Researcher: A tyrosine flanked by methionines sits along one helix of our target, the flagellar protein FliJ. How does the 69-residue minibinder meet that surface?

The target sequence: MTKDRRGFQYGLEPVLKLKEWEVNDLYQELAGHNASVKEQQAKVDSLAQAIASARTELIKQRQNKALINIDVQRMAHMYMLQMQNQQQQESMQLQEMLQVRDDAQRRLNEVRKFVDNLEKNKEAMAHEFDLEAAKKEYQLSDDNWLQRMHWIKTT

The starting binder: MSSKEELIRFLESMAEMLEKNERKLEKLEKKRSGSGHKKKKEKELEQEAATEKLLRVFLRALRLLLKAL

Modeller: All structures and outcomes here are computed, so they are plausible predictions that no measurement has confirmed. That tyrosine is Y79. From the binder's first helix, F10, M14 and M17 cover the target's M75, Y79 and Q82. Its second helix runs from a target loop around L67 to the target's K43, setting F58 against Y79 on the way.

Researcher: Take each mutant against the running best, beginning with that design. What does M17->L do in the binder?

Modeller: Predicted affinity is about the same, so the starting design stays. M17 rests against the target's M75, while the shorter leucine only grazes it, apparently at little cost.

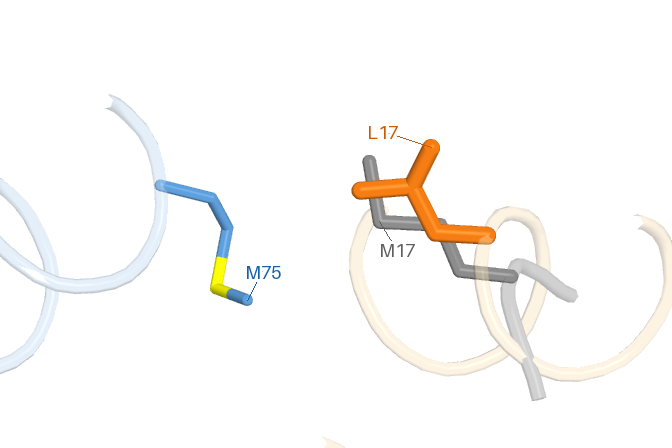
M17->L beside the target's M75, with the old side chain gray, the new one orange and target residues blue. Each close-up shows one of several predicted models, with close polar atoms joined by dashes; a bond that most other predictions lack is treated as absent in the text.

Researcher: And M17->W + F58->L?

Modeller: That mutant is predicted to bind worse and is dropped. Binder M17 touched the target's M75, and F58 lay against its A54, A76, Y79 and M80. The mutant cannot be placed reliably, so its contacts are unknown, and neither mutation can be blamed alone.

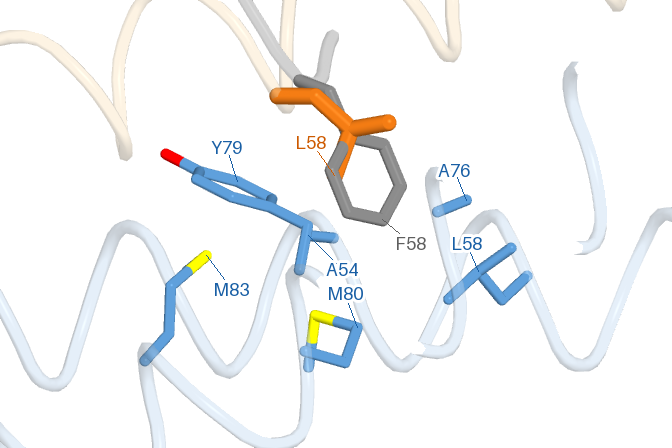
F58->L among the target's A54, L58, A76, Y79, M80 and M83.

Researcher: What about Q47->D + F58->M?

Modeller: Predicted affinity increases greatly, making this the running best. Binder Q47 leaned on the target's L67 and I68; D47 stays against L67 and hydrogen-bonds to its backbone. The flexible M58 keeps the target's A76 and Y79. Elsewhere, binder K43 gains a hydrogen bond to the backbone of target K65, and binder M17 and A50 reach target D71 and Q61, respectively, though V57 leaves target E57. Loops expose backbone groups to polar side chains, so better anchoring there may explain the gain, but the two mutations share the credit.

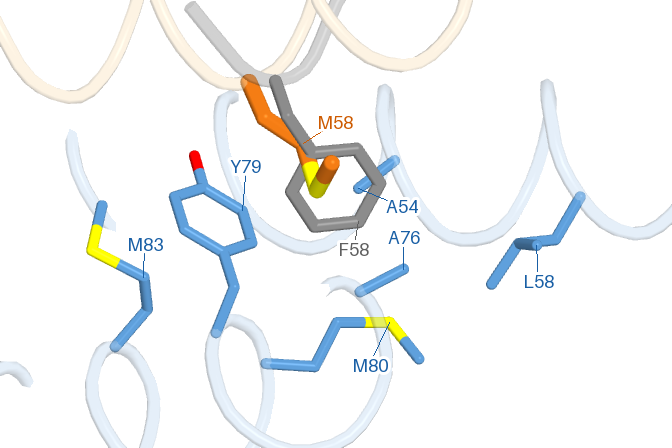
F58->M with the target's A54, L58, A76, Y79, M80 and M83.

Researcher: How does K43->Q in the binder fare?

Modeller: It is a poorer predicted binder, so K43 stays. Lysine bonded to the backbone of target K65, a residue that glutamine hardly reaches. A new hydrogen bond from the backbone of binder A50 to target Q61 seems not to compensate, suggesting that lysine's reach matters.

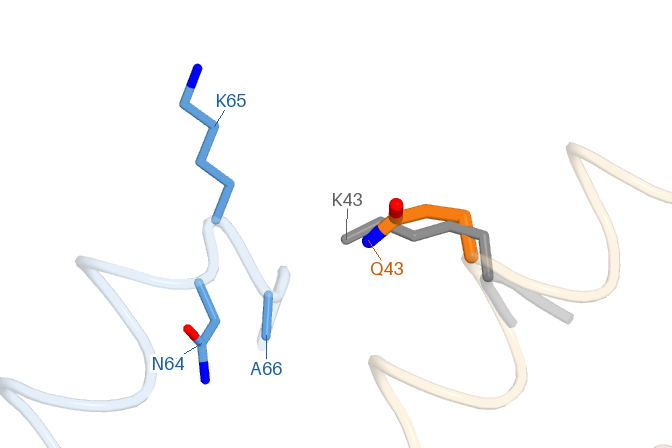
K43->Q near the target's N64, K65 and A66.

Researcher: What happens with F10->R?

Modeller: Predicted affinity decreases sharply, and F10 is retained. Its ring lay against the target's M75, M78 and Q82. Arginine touches Y79 and hydrogen-bonds to Q82 but leaves both methionines, whose nonpolar surface probably suits a ring better than a charge. Binder L54 and V57 gain contacts, while S3 loses its bond to target Q86 and L65 parts from target M83.

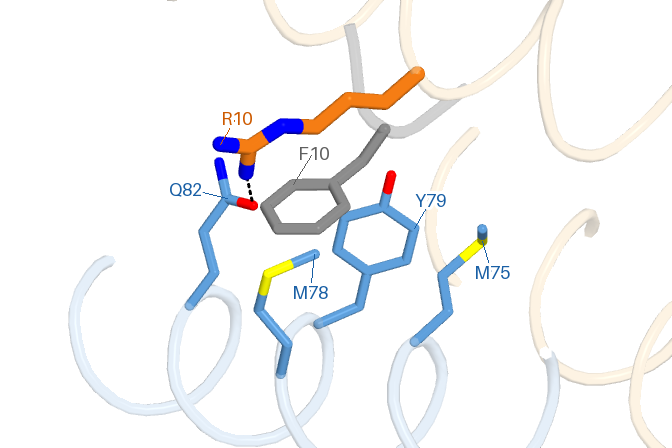
F10->R beside the target's M75, M78, Y79 and Q82.

Researcher: And K24->M?

Modeller: It is predicted to bind far worse and is discarded. Neither residue makes a lasting contact with the target. Binder M17 loses touch with target D71, but the contacts do not really explain so large a drop.

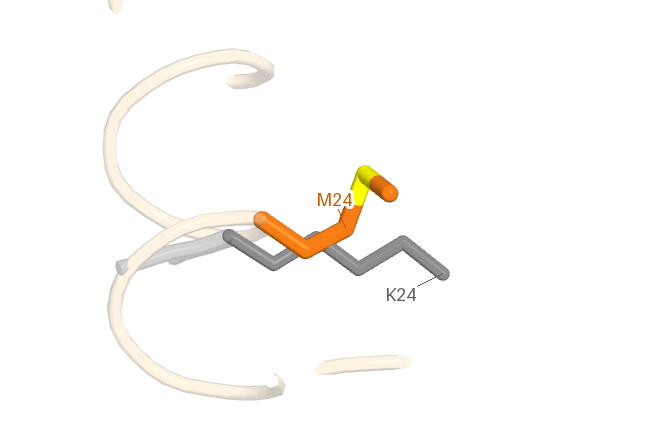
K24->M, with no target residue close enough to be drawn.

Researcher: What does F10->R + A50->G give?

Modeller: A much poorer predicted binder, so neither is kept. Binder F10 met the target's M75, M78 and Q82, and A50 met its Q61; the mutant's placement is uncertain. Arginine was already unfavorable alone. Glycine can loosen a helix, but its share here is unknown.

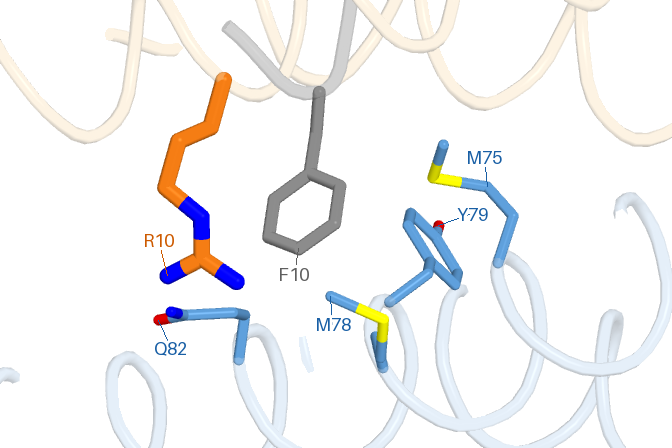
F10->R laid onto the earlier design's pose, with the target's M75, M78, Y79 and Q82.

Researcher: How about E46->K?

Modeller: This mutant is predicted to bind better and becomes the running best. Binder E46 had no stable partner, whereas lysine lies along the target's N64 and A66 and hydrogen-bonds to the N64 backbone. Lysine can donate a bond to a backbone carbonyl, which glutamate cannot, and that probably helps secure the loop. Binder T51 also gains a bond to the backbone of target N69, L7 reaches target M83, and K53 is no longer near the like charge of target K60.

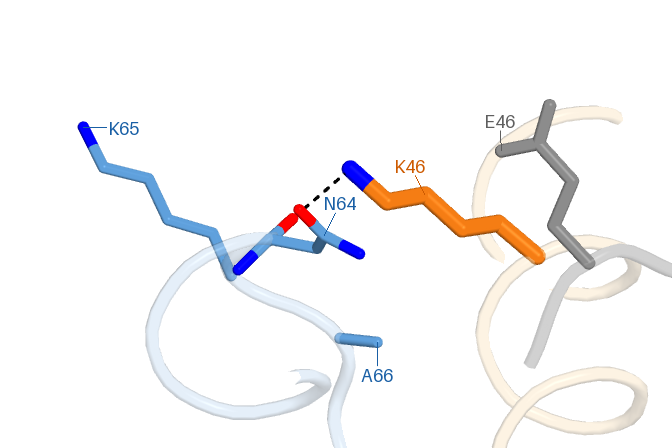
E46->K alongside the target's N64, K65 and A66.

Researcher: What comes of T51->S + K53->A?

Modeller: Predicted affinity is essentially unchanged, and the running best stands. Serine retains threonine's hydroxyl, its bond to the target's N69 backbone and its contact with V72. Binder K53 rested on target E57, while alanine only skims E57 and Q61. The preserved hydrogen bond may be why the pair is tolerated.

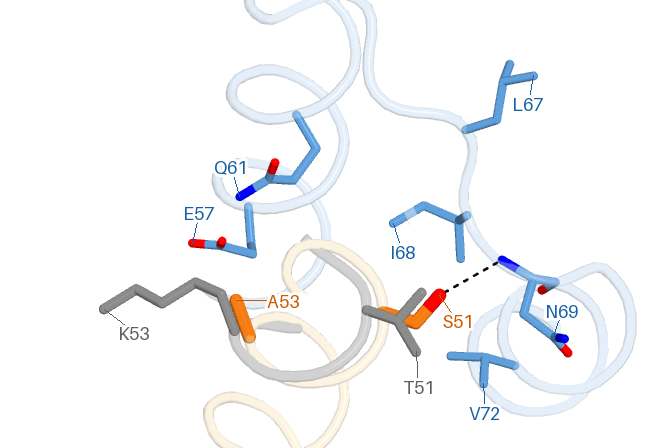
T51->S + K53->A with the target's E57, Q61, L67, I68, N69 and V72.

Researcher: And D47->L + M58->Y?

Modeller: Predicted affinity decreases steeply, so both are dropped. Binder D47 bonded to the target's L67 backbone, and M58 sat against its A54, A76 and Y79. No dependable arrangement emerges for the mutant. A leucine side chain cannot form that bond, and tyrosine may fit poorly, but their effects cannot be separated.

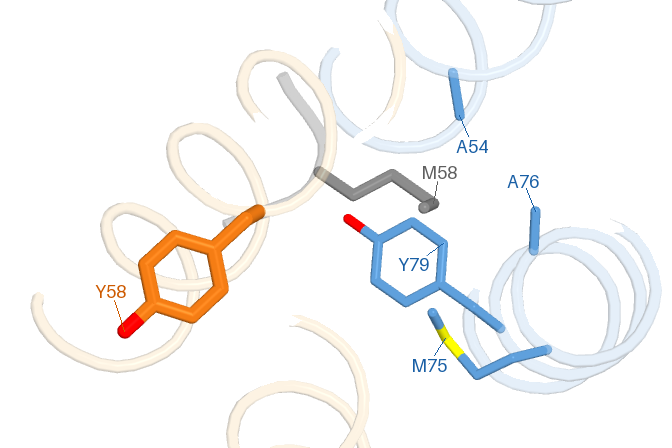
M58->Y laid onto the earlier design's pose, with the target's A54, M75, A76 and Y79.

Researcher: What about D47->S + T51->N?

Modeller: The pair is predicted to bind worse and is set aside. Both bonds to the target backbone survive, at L67 and N69, but the close packing against those residues goes. Binder K43 also loses its loop bond, and K53 again approaches target K60. The fit around these hydrogen bonds seems to matter too.

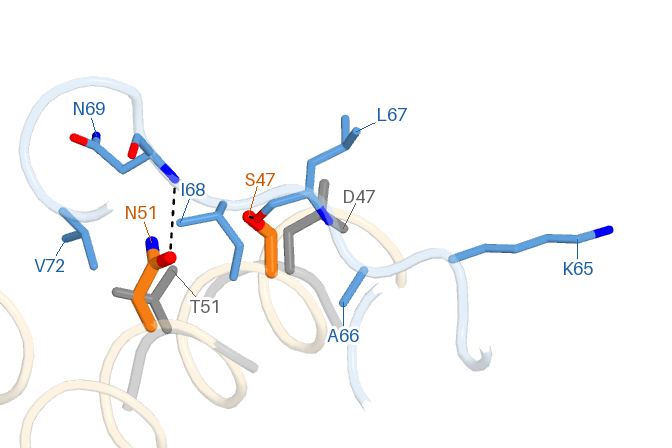
D47->S + T51->N with the target's K65, A66, L67, I68, N69 and V72.

Researcher: How does F10->W + A50->G do?

Modeller: It is a far poorer predicted binder and is not carried forward. Binder F10 fitted among the target's M75, M78, Y79 and Q82, with A50 against its Q61. The mutant's position is too uncertain to read contacts from. Tryptophan's bulk, glycine's flexibility or both could be responsible.

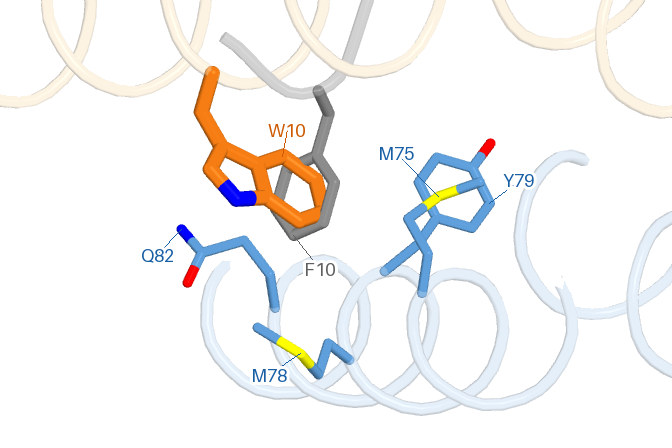
F10->W laid onto the earlier design's pose, with the target's M75, M78, Y79 and Q82.

Researcher: And M58->V?

Modeller: It is predicted to bind much worse, so methionine stays. M58 reached the target's A54, A76 and Y79, whereas the valine mutant has no trustworthy placement. Valine is nonpolar too, but it is short and branches near the backbone, so it probably cannot fill the same space.

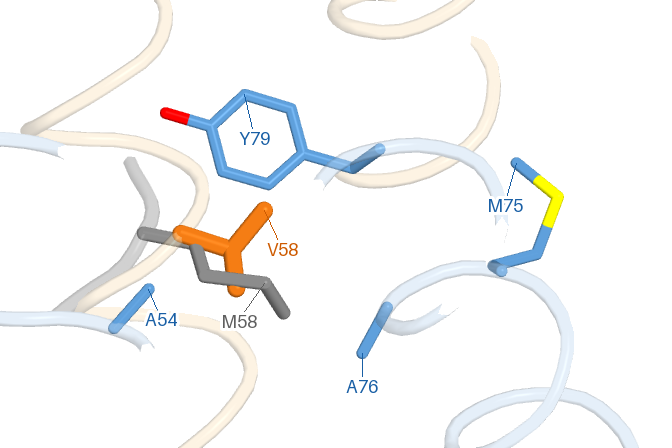
M58->V near the target's A54, M75, A76 and Y79.

Researcher: What is the effect of F10->I + L54->K?

Modeller: Predicted affinity decreases greatly, and the running best is unchanged. Binder F10 covered the patch around target Y79, and L54 lay against the target's E57, L58 and I68. The new contacts cannot be established. Losing the ring or putting a charge beside nonpolar residues could each be costly.

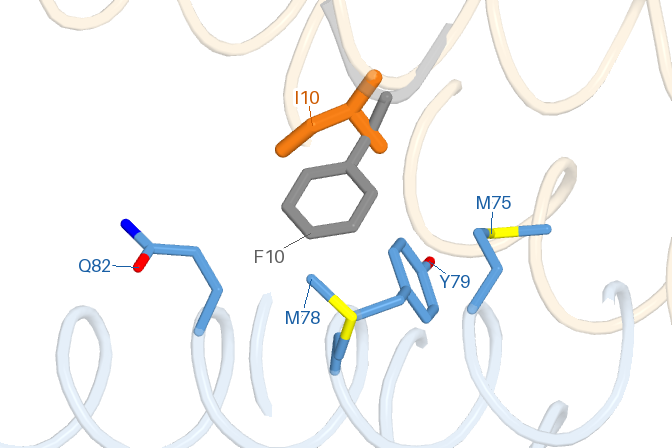
F10->I laid onto the earlier design's pose, with the target's M75, M78, Y79 and Q82.

Researcher: What about A68->V + L69->F?

Modeller: This is a better predicted binder, and both mutations join the running best. Binder A68 only brushed the target's K43 and S46, while valine settles against that K43. At the binder's tip, L69 touched just the same lysine; phenylalanine spans the target's K43, L47, Q86 and E90. The larger nonpolar pair plausibly covers enough surface to outweigh losses elsewhere, including binder E6's hydrogen bond to target Q82.

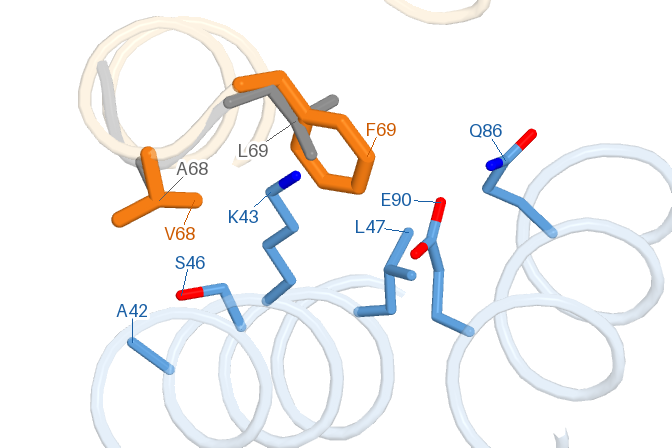
A68->V + L69->F with the target's A42, K43, S46, L47, Q86 and E90.

Researcher: And K53->A on its own?

Modeller: It is predicted to bind about equally well, so K53 remains. Lysine's contact with target E57 dwindles to a light touch on E57 and Q61, while binder L54 picks up target I68. The long side chain appears dispensable.

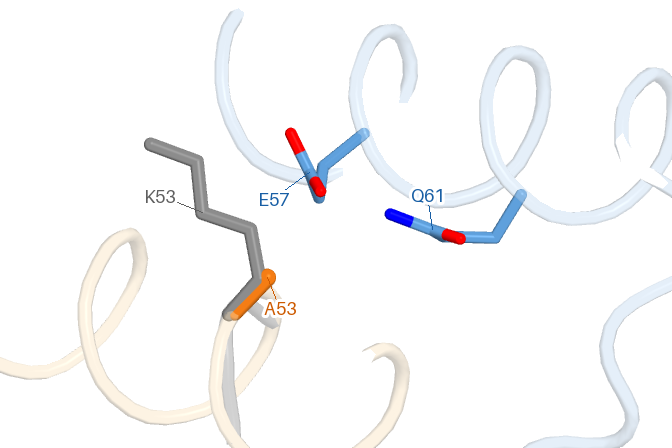
K53->A beside the target's E57 and Q61.

Researcher: What does M17->Q do?

Modeller: Predicted affinity decreases sharply, and M17 is kept. Methionine lay against the target's D71, V72 and M75; glutamine scarcely meets M75. Other first-helix contacts shift, with binder F10 leaving M75 and S3 losing its bond to target Q86. Leucine also made little contact yet was tolerated in the starting design, so polarity may be the problem, although the two backgrounds differ.

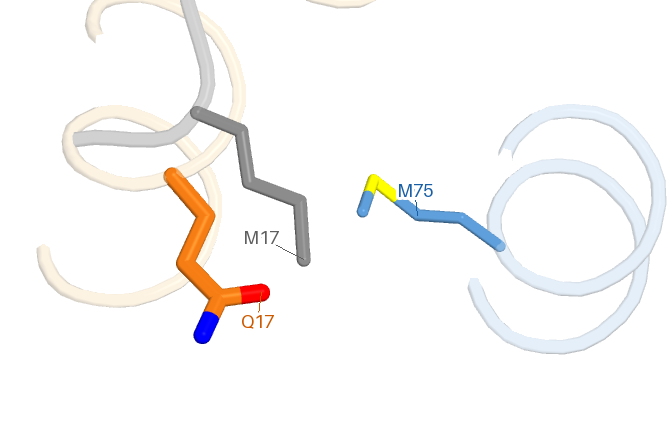
M17->Q by the target's M75, with the old binder laid onto the new pose.

Researcher: How about S3->Y + E6->T?

Modeller: Predicted affinity holds roughly level, and neither is adopted. Tyrosine trades serine's hydrogen bond to target Q86 for packing against the target's L47, Q82 and Q86, perhaps an even exchange. Threonine touches Q82 as glutamate did.

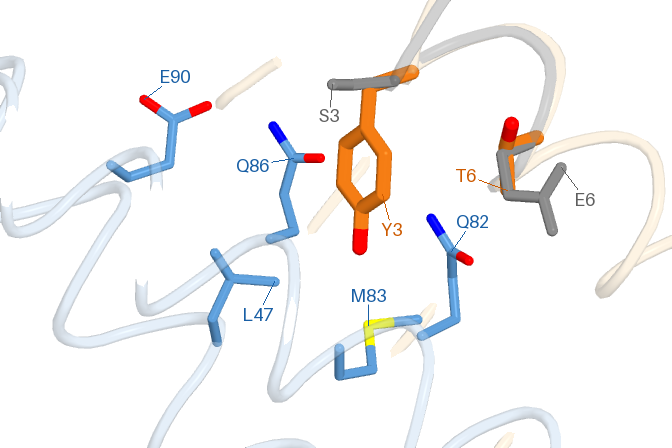
S3->Y + E6->T with the target's L47, Q82, M83, Q86 and E90.

Researcher: Which design is best overall?

Modeller: The one carrying E46->K + Q47->D + F58->M + A68->V + L69->F. It is predicted to bind far better than the start, and its interface is modelled with confidence.

Its sequence: MSSKEELIRFLESMAEMLEKNERKLEKLEKKRSGSGHKKKKEKELKDEAATEKLLRVMLRALRLLLKVF

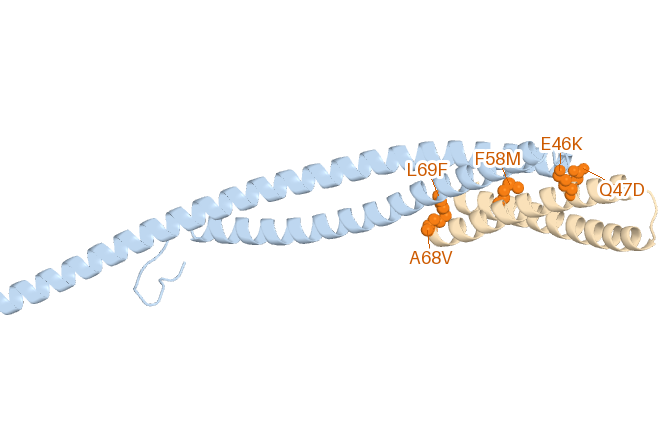
The whole final complex, with the target pale blue, the binder pale orange and side chains that differ from the start as orange spheres.

Researcher: So what does this target want from a binder?

Modeller: The predictions favor a nonpolar center over the target's M75, A76 and Y79, supplied by binder F10, M14, M17 and M58. That means phenylalanine at 10, a nonpolar residue at 17 and the reach of methionine at 58.

Along the target loop from N64 to N69, they favor side chains that hydrogen-bond to backbone: binder K43, K46 and D47, with a small hydroxyl-bearing residue at 51. At the other end, binder V68 and F69 are favored as a pair, covering the area around the target's K43 and L47. Binder positions 3, 6 and 53 look more forgiving.

They argue against arginine at binder position 10, glutamine at 17 or 43, and valine at 58. Glycine at 50 and lysine at 54 are suspect, though seen only alongside other mutations. They also favor keeping binder K24 over methionine, a caution that a residue can matter without touching the target.